# Editing a minibinder against a DUF2281 domain-containing protein

The target was a bacterial DUF2281 domain-containing protein.

Target sequence: MTPIETEILTSLNELDAMVRSIATADPKPDLLLMFSRLDQLTAQLPPTSDASLMHYMHKKSYEKARLWLQGREAENQRGSCRH

Starting binder: SSFADALYDYIPESADNIVIAYVLLYLVVYLGIITIDEGVEVADKILEKYKGSEISEKLYEQLKNILDQIKDSEDEKEKLDLIEAAVELLFDNQ

Folding the sequences together gives this model.
Amino acid sequence: MTPIETEILTSLNELDAMVRSIATADPKPDLLLMFSRLDQLTAQLPPTSDASLMHYMHKKSYEKARLWLQGREAENQRGSCRH
Amino acid sequence: SSFADALYDYIPESADNIVIAYVLLYLVVYLGIITIDEGVEVADKILEKYKGSEISEKLYEQLKNILDQIKDSEDEKEKLDLIEAAVELLFDNQ
């Protein structure tokens, strides 16, 4: 994994934790700052980056991007229910 | 559910645009925190809130059509793909 991809994965793991805490956290998480950070990181992806990762990050499909970065792209392709 | 209610109350205070609202909705649904049907209900409410202020009539009709397709689908993968398409549509019209 490249340094930029490592930074993206770290931020996506943090986003996951922040999202899961919305109903209970006080203060509520600042997701706008996290989305802004992810935009900045997306812009730093080299044009030679994997096409799926580029697509997921530019279209803001962040859970698919996280799964791809974890080597779990197959889960993005299955069409199974998420529980 | 209480999470869906909390999410709906949270979004207007923390997300000033519909793109961020729908990105968050898709993420919450994809993670399985709320059901797709609950997510679509929240998406409908958010769409009506922004109708006359931040989105064009054309974009509103396109989004409403996608949400209606989700409600009519019986395929969970298709529903998730349609939610993603709604987010992509909003992003492309930003």

All structures and effects on binding described here were computed predictions, not measurements.

## Design 1

The edits were L24->N/L31->Y/L80->V. In the binder's second helix, L24 had rested against target I22 and L31, and binder L31 against target E63. L80, in the fifth helix, had grazed target S80.

This binder was predicted to be a much weaker hit than the starting design. It could not be placed confidently on the target. Polar asparagine may have suited its hydrophobic surroundings poorly, although either accompanying edit could also have been responsible.

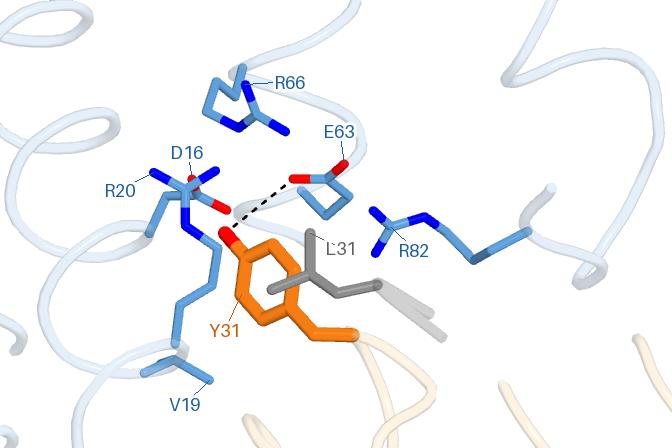
Binder L31->Y, with the old side chain gray, the new one orange, and target residues including V19, R20 and E63 blue. Throughout, dashed lines are the polar contacts of just the one model drawn; the description keeps to bonds found in a majority of the models.

## Design 2

In I20->N/E88->D, the second-helix isoleucine had touched target F35, while the fifth-helix glutamate had lacked a steady partner.

Predicted binding showed no clear change in either direction, and the starting design was kept. N20 still touched target F35 and hydrogen-bonded to target K60, while D88 formed a salt bridge with target K59. The cost of stripping water from these polar groups may have offset the new interactions.

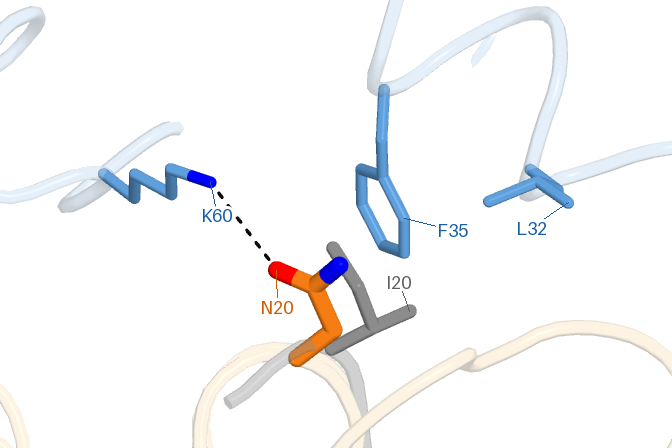
Binder I20->N with target L32, F35 and K60.

## Design 3

Y10->K/E76->L/E88->F replaced a first-helix tyrosine that had lain against target I22, K28 and L31 and hydrogen-bonded to the backbone of target P29. Neither glutamate had made lasting contact.

These edits seemed to leave predicted affinity far lower. No reliable binding arrangement emerged. Losing the tyrosine's ring and hydrogen bond was a plausible cause, as was placing a positive charge near target K28, but neither effect was isolated.

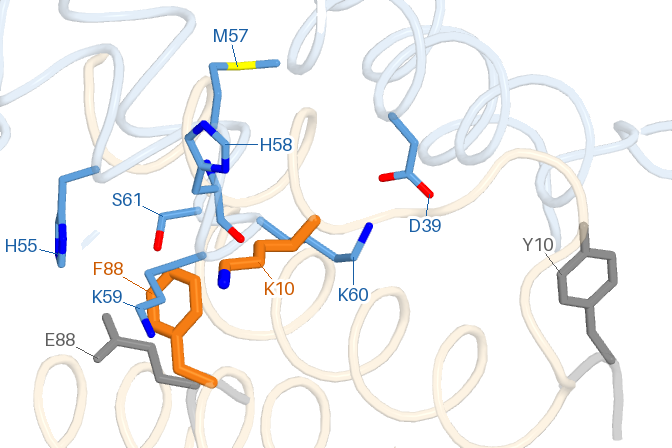
Binder Y10->K/E88->F overlaid on the earlier pose, with target residues including H55, K59 and K60.

## Design 4

Of the residues changed by L7->V/E76->M/E88->R, first-helix L7 had brushed target I22, and the two glutamates had no consistent partner.

The computed verdict on the target was a probable large impairment. The binder's position was uncertain, leaving no new contacts to interpret. Arginine at position 88 may have been repelled by nearby target K59, and valine generally supports a helix less well than leucine.

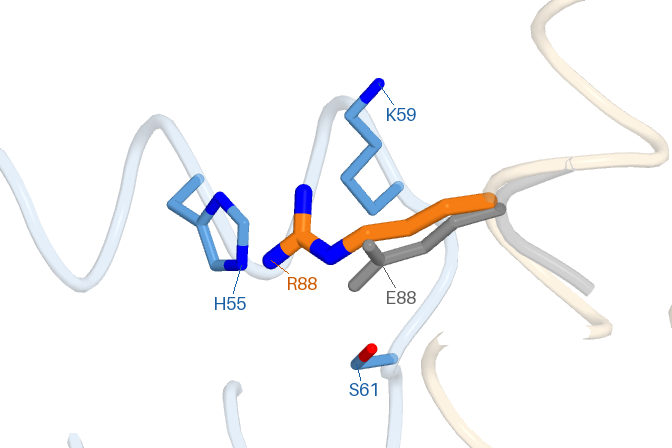
Binder E88->R overlaid on the earlier pose, with target H55, K59 and S61.

## Design 5

L31->Y/E76->R/E88->Q changed the binder leucine beside target E63, along with the same two unengaged glutamates.

Relative to the best design so far, this variant was predicted to bind far worse. It yielded no trustworthy complex. The tyrosine, shared with design 1, might have been too bulky for its site, though it had companions on both occasions.

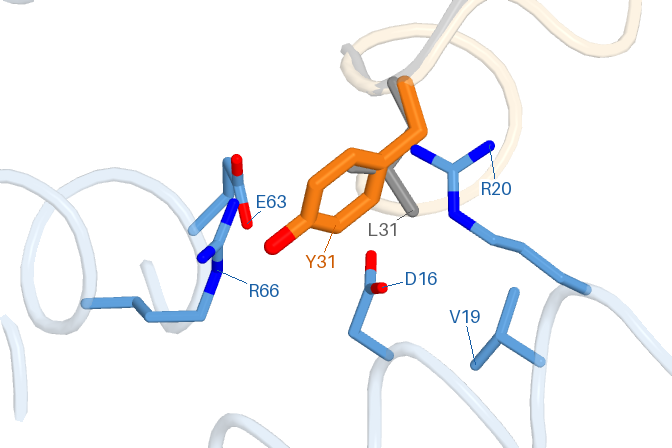
Binder L31->Y overlaid on the earlier pose, with target D16, V19, R20, E63 and R66.

## Design 6

V87->I/E88->A altered neighbours in the fifth helix, neither of which had steadily touched the target.

This binder was expected to bind much less avidly than the best design so far, still the starting sequence. Its placement was unresolved, and the earlier contacts did not explain the loss.

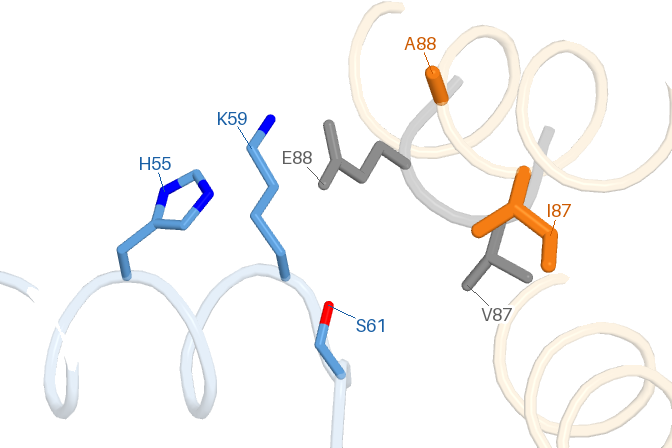
Binder V87->I/E88->A with target H55, K59 and S61.

## Design 7

The edits were D16->L/E84->D. Binder D16 had sat in a loop without a regular target partner, while fifth-helix E84 had formed a salt bridge with target K64.

The binder was predicted to be a much stronger hit than the best design so far, and both edits were carried forward. L16 now met target L32, and the shorter D84 preserved the salt bridge. Binder I20 gained contact with target K60, while binder L27 lost target V19. Exchanging a charge for a hydrophobic side chain beside a target leucine was a likely benefit, though the edits were not tested separately.

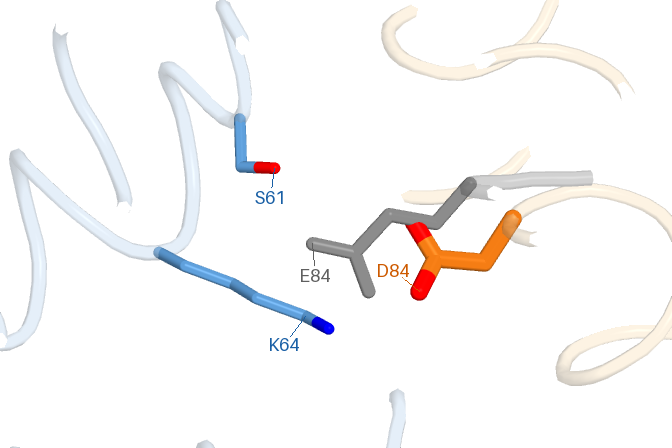
Binder E84->D with target S61 and K64.

## Design 8

F3->L/I20->P replaced a first-helix ring that had touched target I22 and A23, and the isoleucine lying against target F35 and K60.

The direction of predicted binding was steeply downward. No dependable pose was found. Proline lacks a backbone amide hydrogen and may have distorted the second helix, while leucine may have covered less surface than phenylalanine.

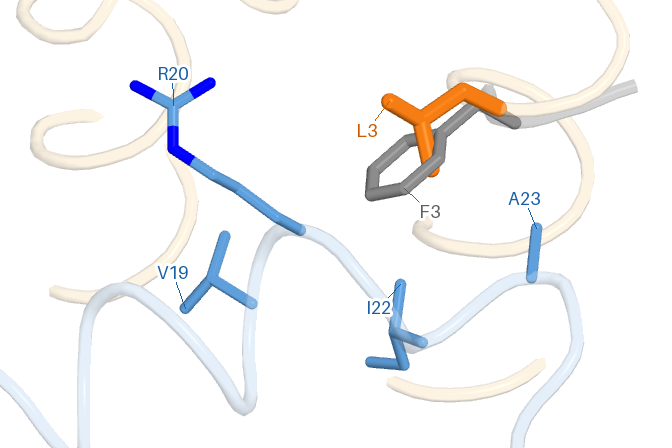
Binder F3->L with target V19, R20, I22 and A23.

## Design 9

In I34->L/D92->A, the loop isoleucine had made no persistent target contact, whereas the fifth-helix aspartate had formed a salt bridge with target K59.

The pair appeared to leave modelled affinity much lower. The binding geometry was uncertain. Removing an acid near the target lysine could have mattered, as could reshaping the binder's own packing around position 34.

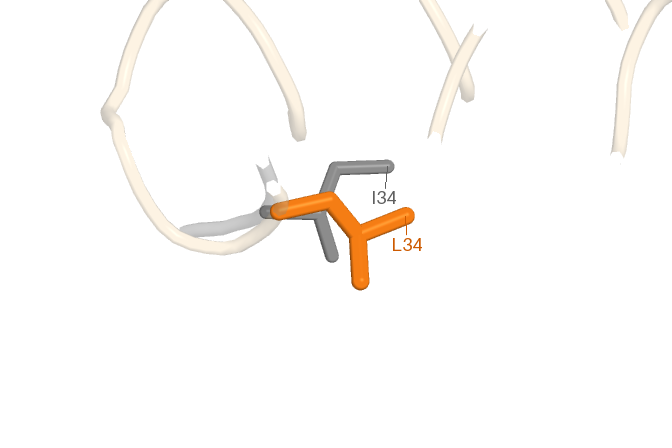
Binder I34->L overlaid on the earlier pose, with no target residue close enough to draw.

## Design 10

I20->Y/I34->W introduced two large aromatic residues. Binder I20 had contacted target F35 and K60, while I34 had stayed out of the interface.

The prediction on the target was a probable severe impairment. Yet Y20 kept both contacts and added a hydrogen bond to target D39, and binder L16 reached target F35. These gains did not account for the outcome, which might instead have reflected strain from either ring.

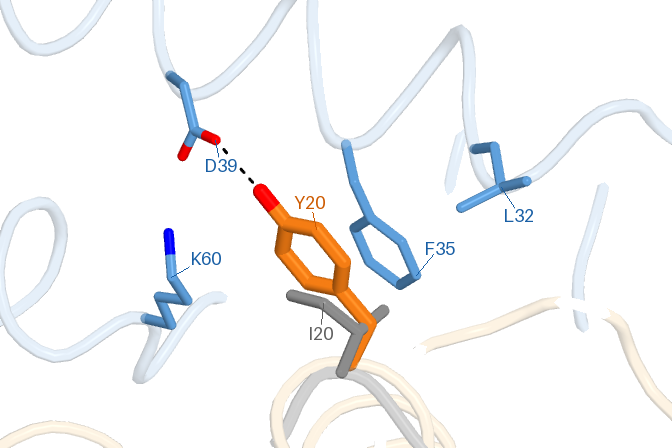
Binder I20->Y with target L32, F35, D39 and K60.

## Design 11

The edits were A6->L/L31->E/D84->N. First-helix A6 had touched target A23, binder L31 had touched target E63, and D84 had paired with target K64.

Relative to the best design so far, computed binding was far worse. No convincing complex formed in the prediction. Each edit had a possible cost: crowding at target A23, repulsion from target E63, or loss of the charge needed for the salt bridge.

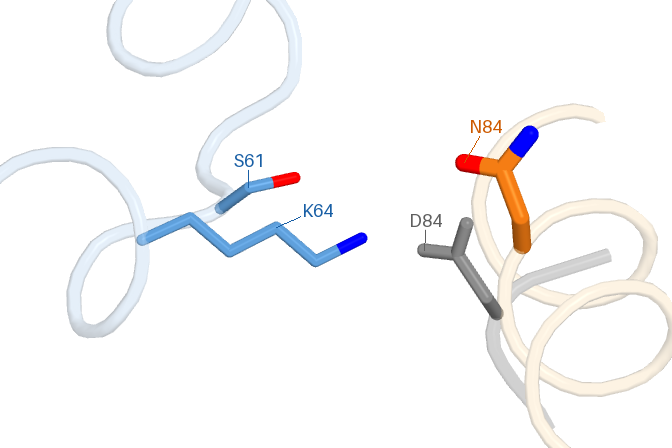
Binder D84->N overlaid on the earlier pose, with target S61 and K64.

## Design 12

The edits were L16->M/Y30->Q/E88->D. Binder L16 had leaned on target L32, and second-helix Y30 on target E63 and K64. E88 had no stable partner.

This binder was expected to bind more avidly than the best design so far, and replaced it. M16 spanned target L31 and L32, Q30 retained target E63, and D88 lightly touched target K59. Binder L24 also gained target F35, and binder L31 gained target V19. Flexible methionine may have fitted the hydrophobic patch better, but the credit could not be divided among the edits.

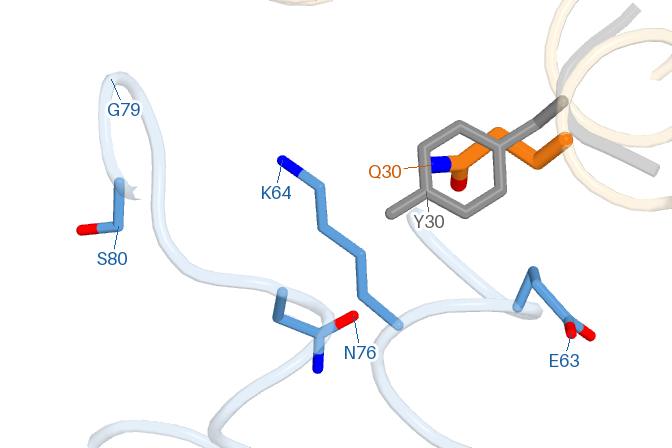
Binder Y30->Q with target residues including E63, K64 and G79.

## Design 13

S14->Y/L27->N changed a first-helix serine that had skimmed target L32 and a second-helix leucine seated against target L15 and E63.

The binder was modelled as a much weaker hit than the best design so far. Y14 touched target K28. N27 touched target Y62 and hydrogen-bonded to the backbone of target K60, Y62 and E63, but no longer met target L15. Those bonds may not have repaid the loss of hydrophobic packing, although the tyrosine could have contributed too.

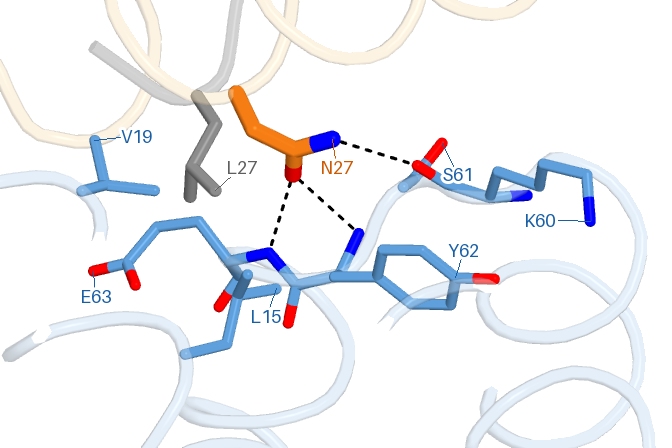
Binder L27->N with target residues including L15, K60, Y62 and E63.

## Design 14

In I33->A/F91->Y, the loop isoleucine had rested on target R20, and the fifth-helix phenylalanine on target K59 and K60.

Predicted binding moved sharply downward. A33 lost steady contact, and Y91 only brushed target H58 and K59. Binder L31 gained target R20 but lost target E63. Alanine was probably too short to reach, and the added hydroxyl may have disturbed the ring's fit along the lysines.

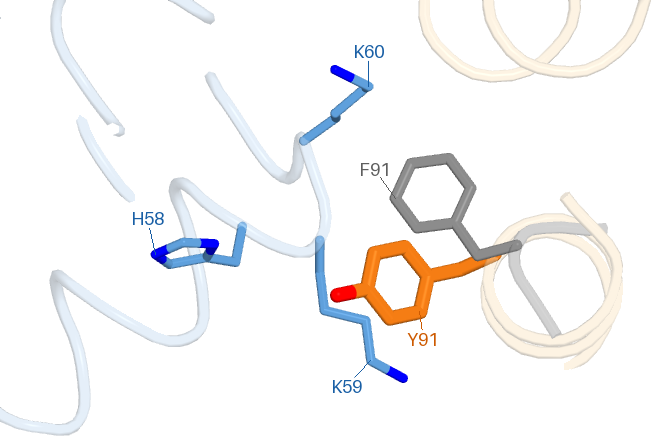
Binder F91->Y with target H58, K59 and K60.

## Design 15

The edits were A15->G/Q30->L. The loop alanine had made marginal contact with target L32, and the glutamine had lain against target E63.

The pair seemed to leave predicted affinity higher, and both edits were carried forward. G15 and L30 kept the same partners, while binder V23 and L24 lost target F35, so the contacts offered no clear explanation. Glycine may have eased the loop's geometry, or leucine may have stabilised the second helix.

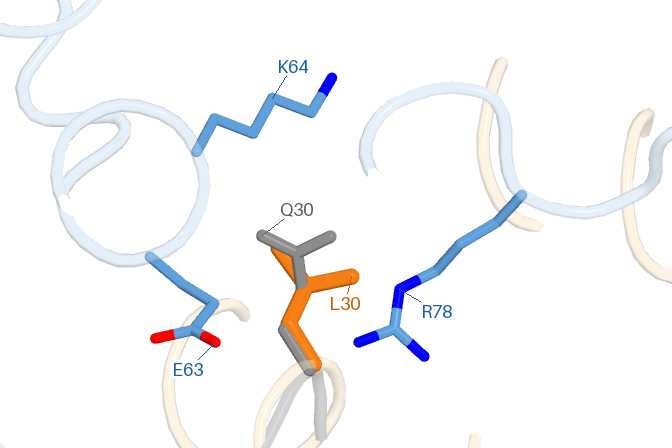
Binder Q30->L with target E63, K64 and R78.

## Design 16

Y10->W/G15->L enlarged two residues. Binder Y10 had touched target I22, K28 and L31 and hydrogen-bonded to the backbone of target P29 and L31. G15 had scarcely reached target L32.

The computed effect on the target was a probable large impairment. W10 kept target K28 and L31 but lost target I22 and the hydrogen bonds. Binder L15 settled against target L32, while M16 lost target L31 and L32. Tryptophan probably could not stand in for the tyrosine hydroxyl, and leucine may have displaced the methionine.

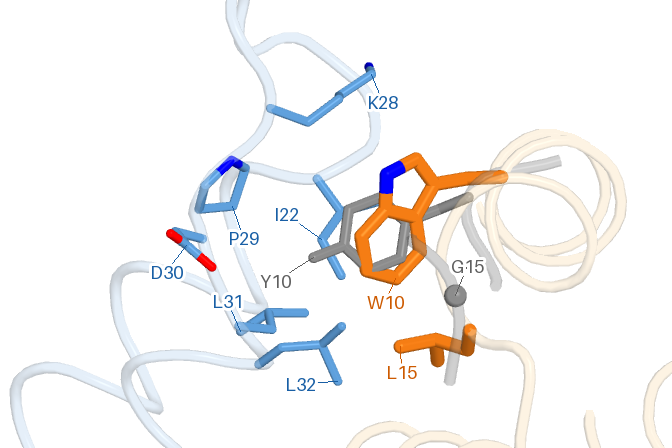
Binder Y10->W/G15->L with target residues including I22, K28, P29, L31 and L32.

## What the predictions favored

Design 15 was the best overall. It carried A15->G/D16->M/Y30->L/E84->D/E88->D and was predicted to bind far better than the start, with a confidently modelled interface.

Final binder: SSFADALYDYIPESGMNIVIAYVLLYLVVLLGIITIDEGVEVADKILEKYKGSEISEKLYEQLKNILDQIKDSEDEKEKLDLIDAAVDLLFDNQ

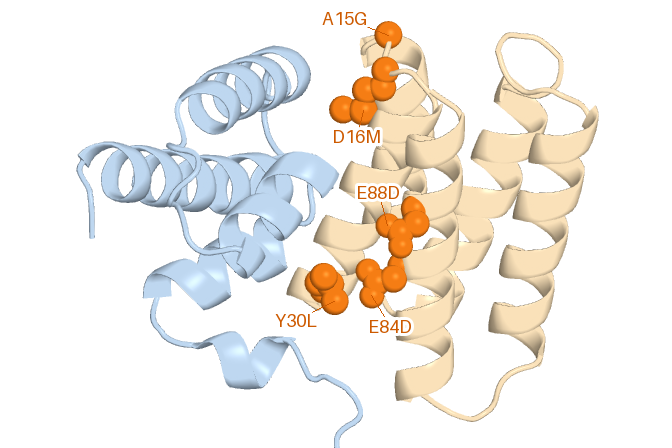
The final complex, with the target pale blue, the binder pale orange, and side chains that differ from the start as orange spheres.

Because edits always came in groups, preferences at single positions remained inferences. The predictions favored a largely hydrophobic binder face. F3 and A6 covered the area around target A23, M16 reached target L31, L32 and F35, and I33 met target R20. The second helix supplied I20, V23, L24, L27, L30 and L31 against target L15, V19, F35 and the stretch from K60 to E63. Binder Y10 provided both an aromatic ring and hydrogen bonds to the target backbone.

Beside this face, the predictions favored acids at binder positions 84 and 88, opposite target K64 and K59, with F91 lying along target K59 and K60. They disfavored designs that removed those acids or D92, made binder positions 24, 27 or 31 polar, put proline or tyrosine at 20, shortened I33, or replaced F3, Y10 or F91. Extra hydrogen bonds were no guarantee of better predicted binding.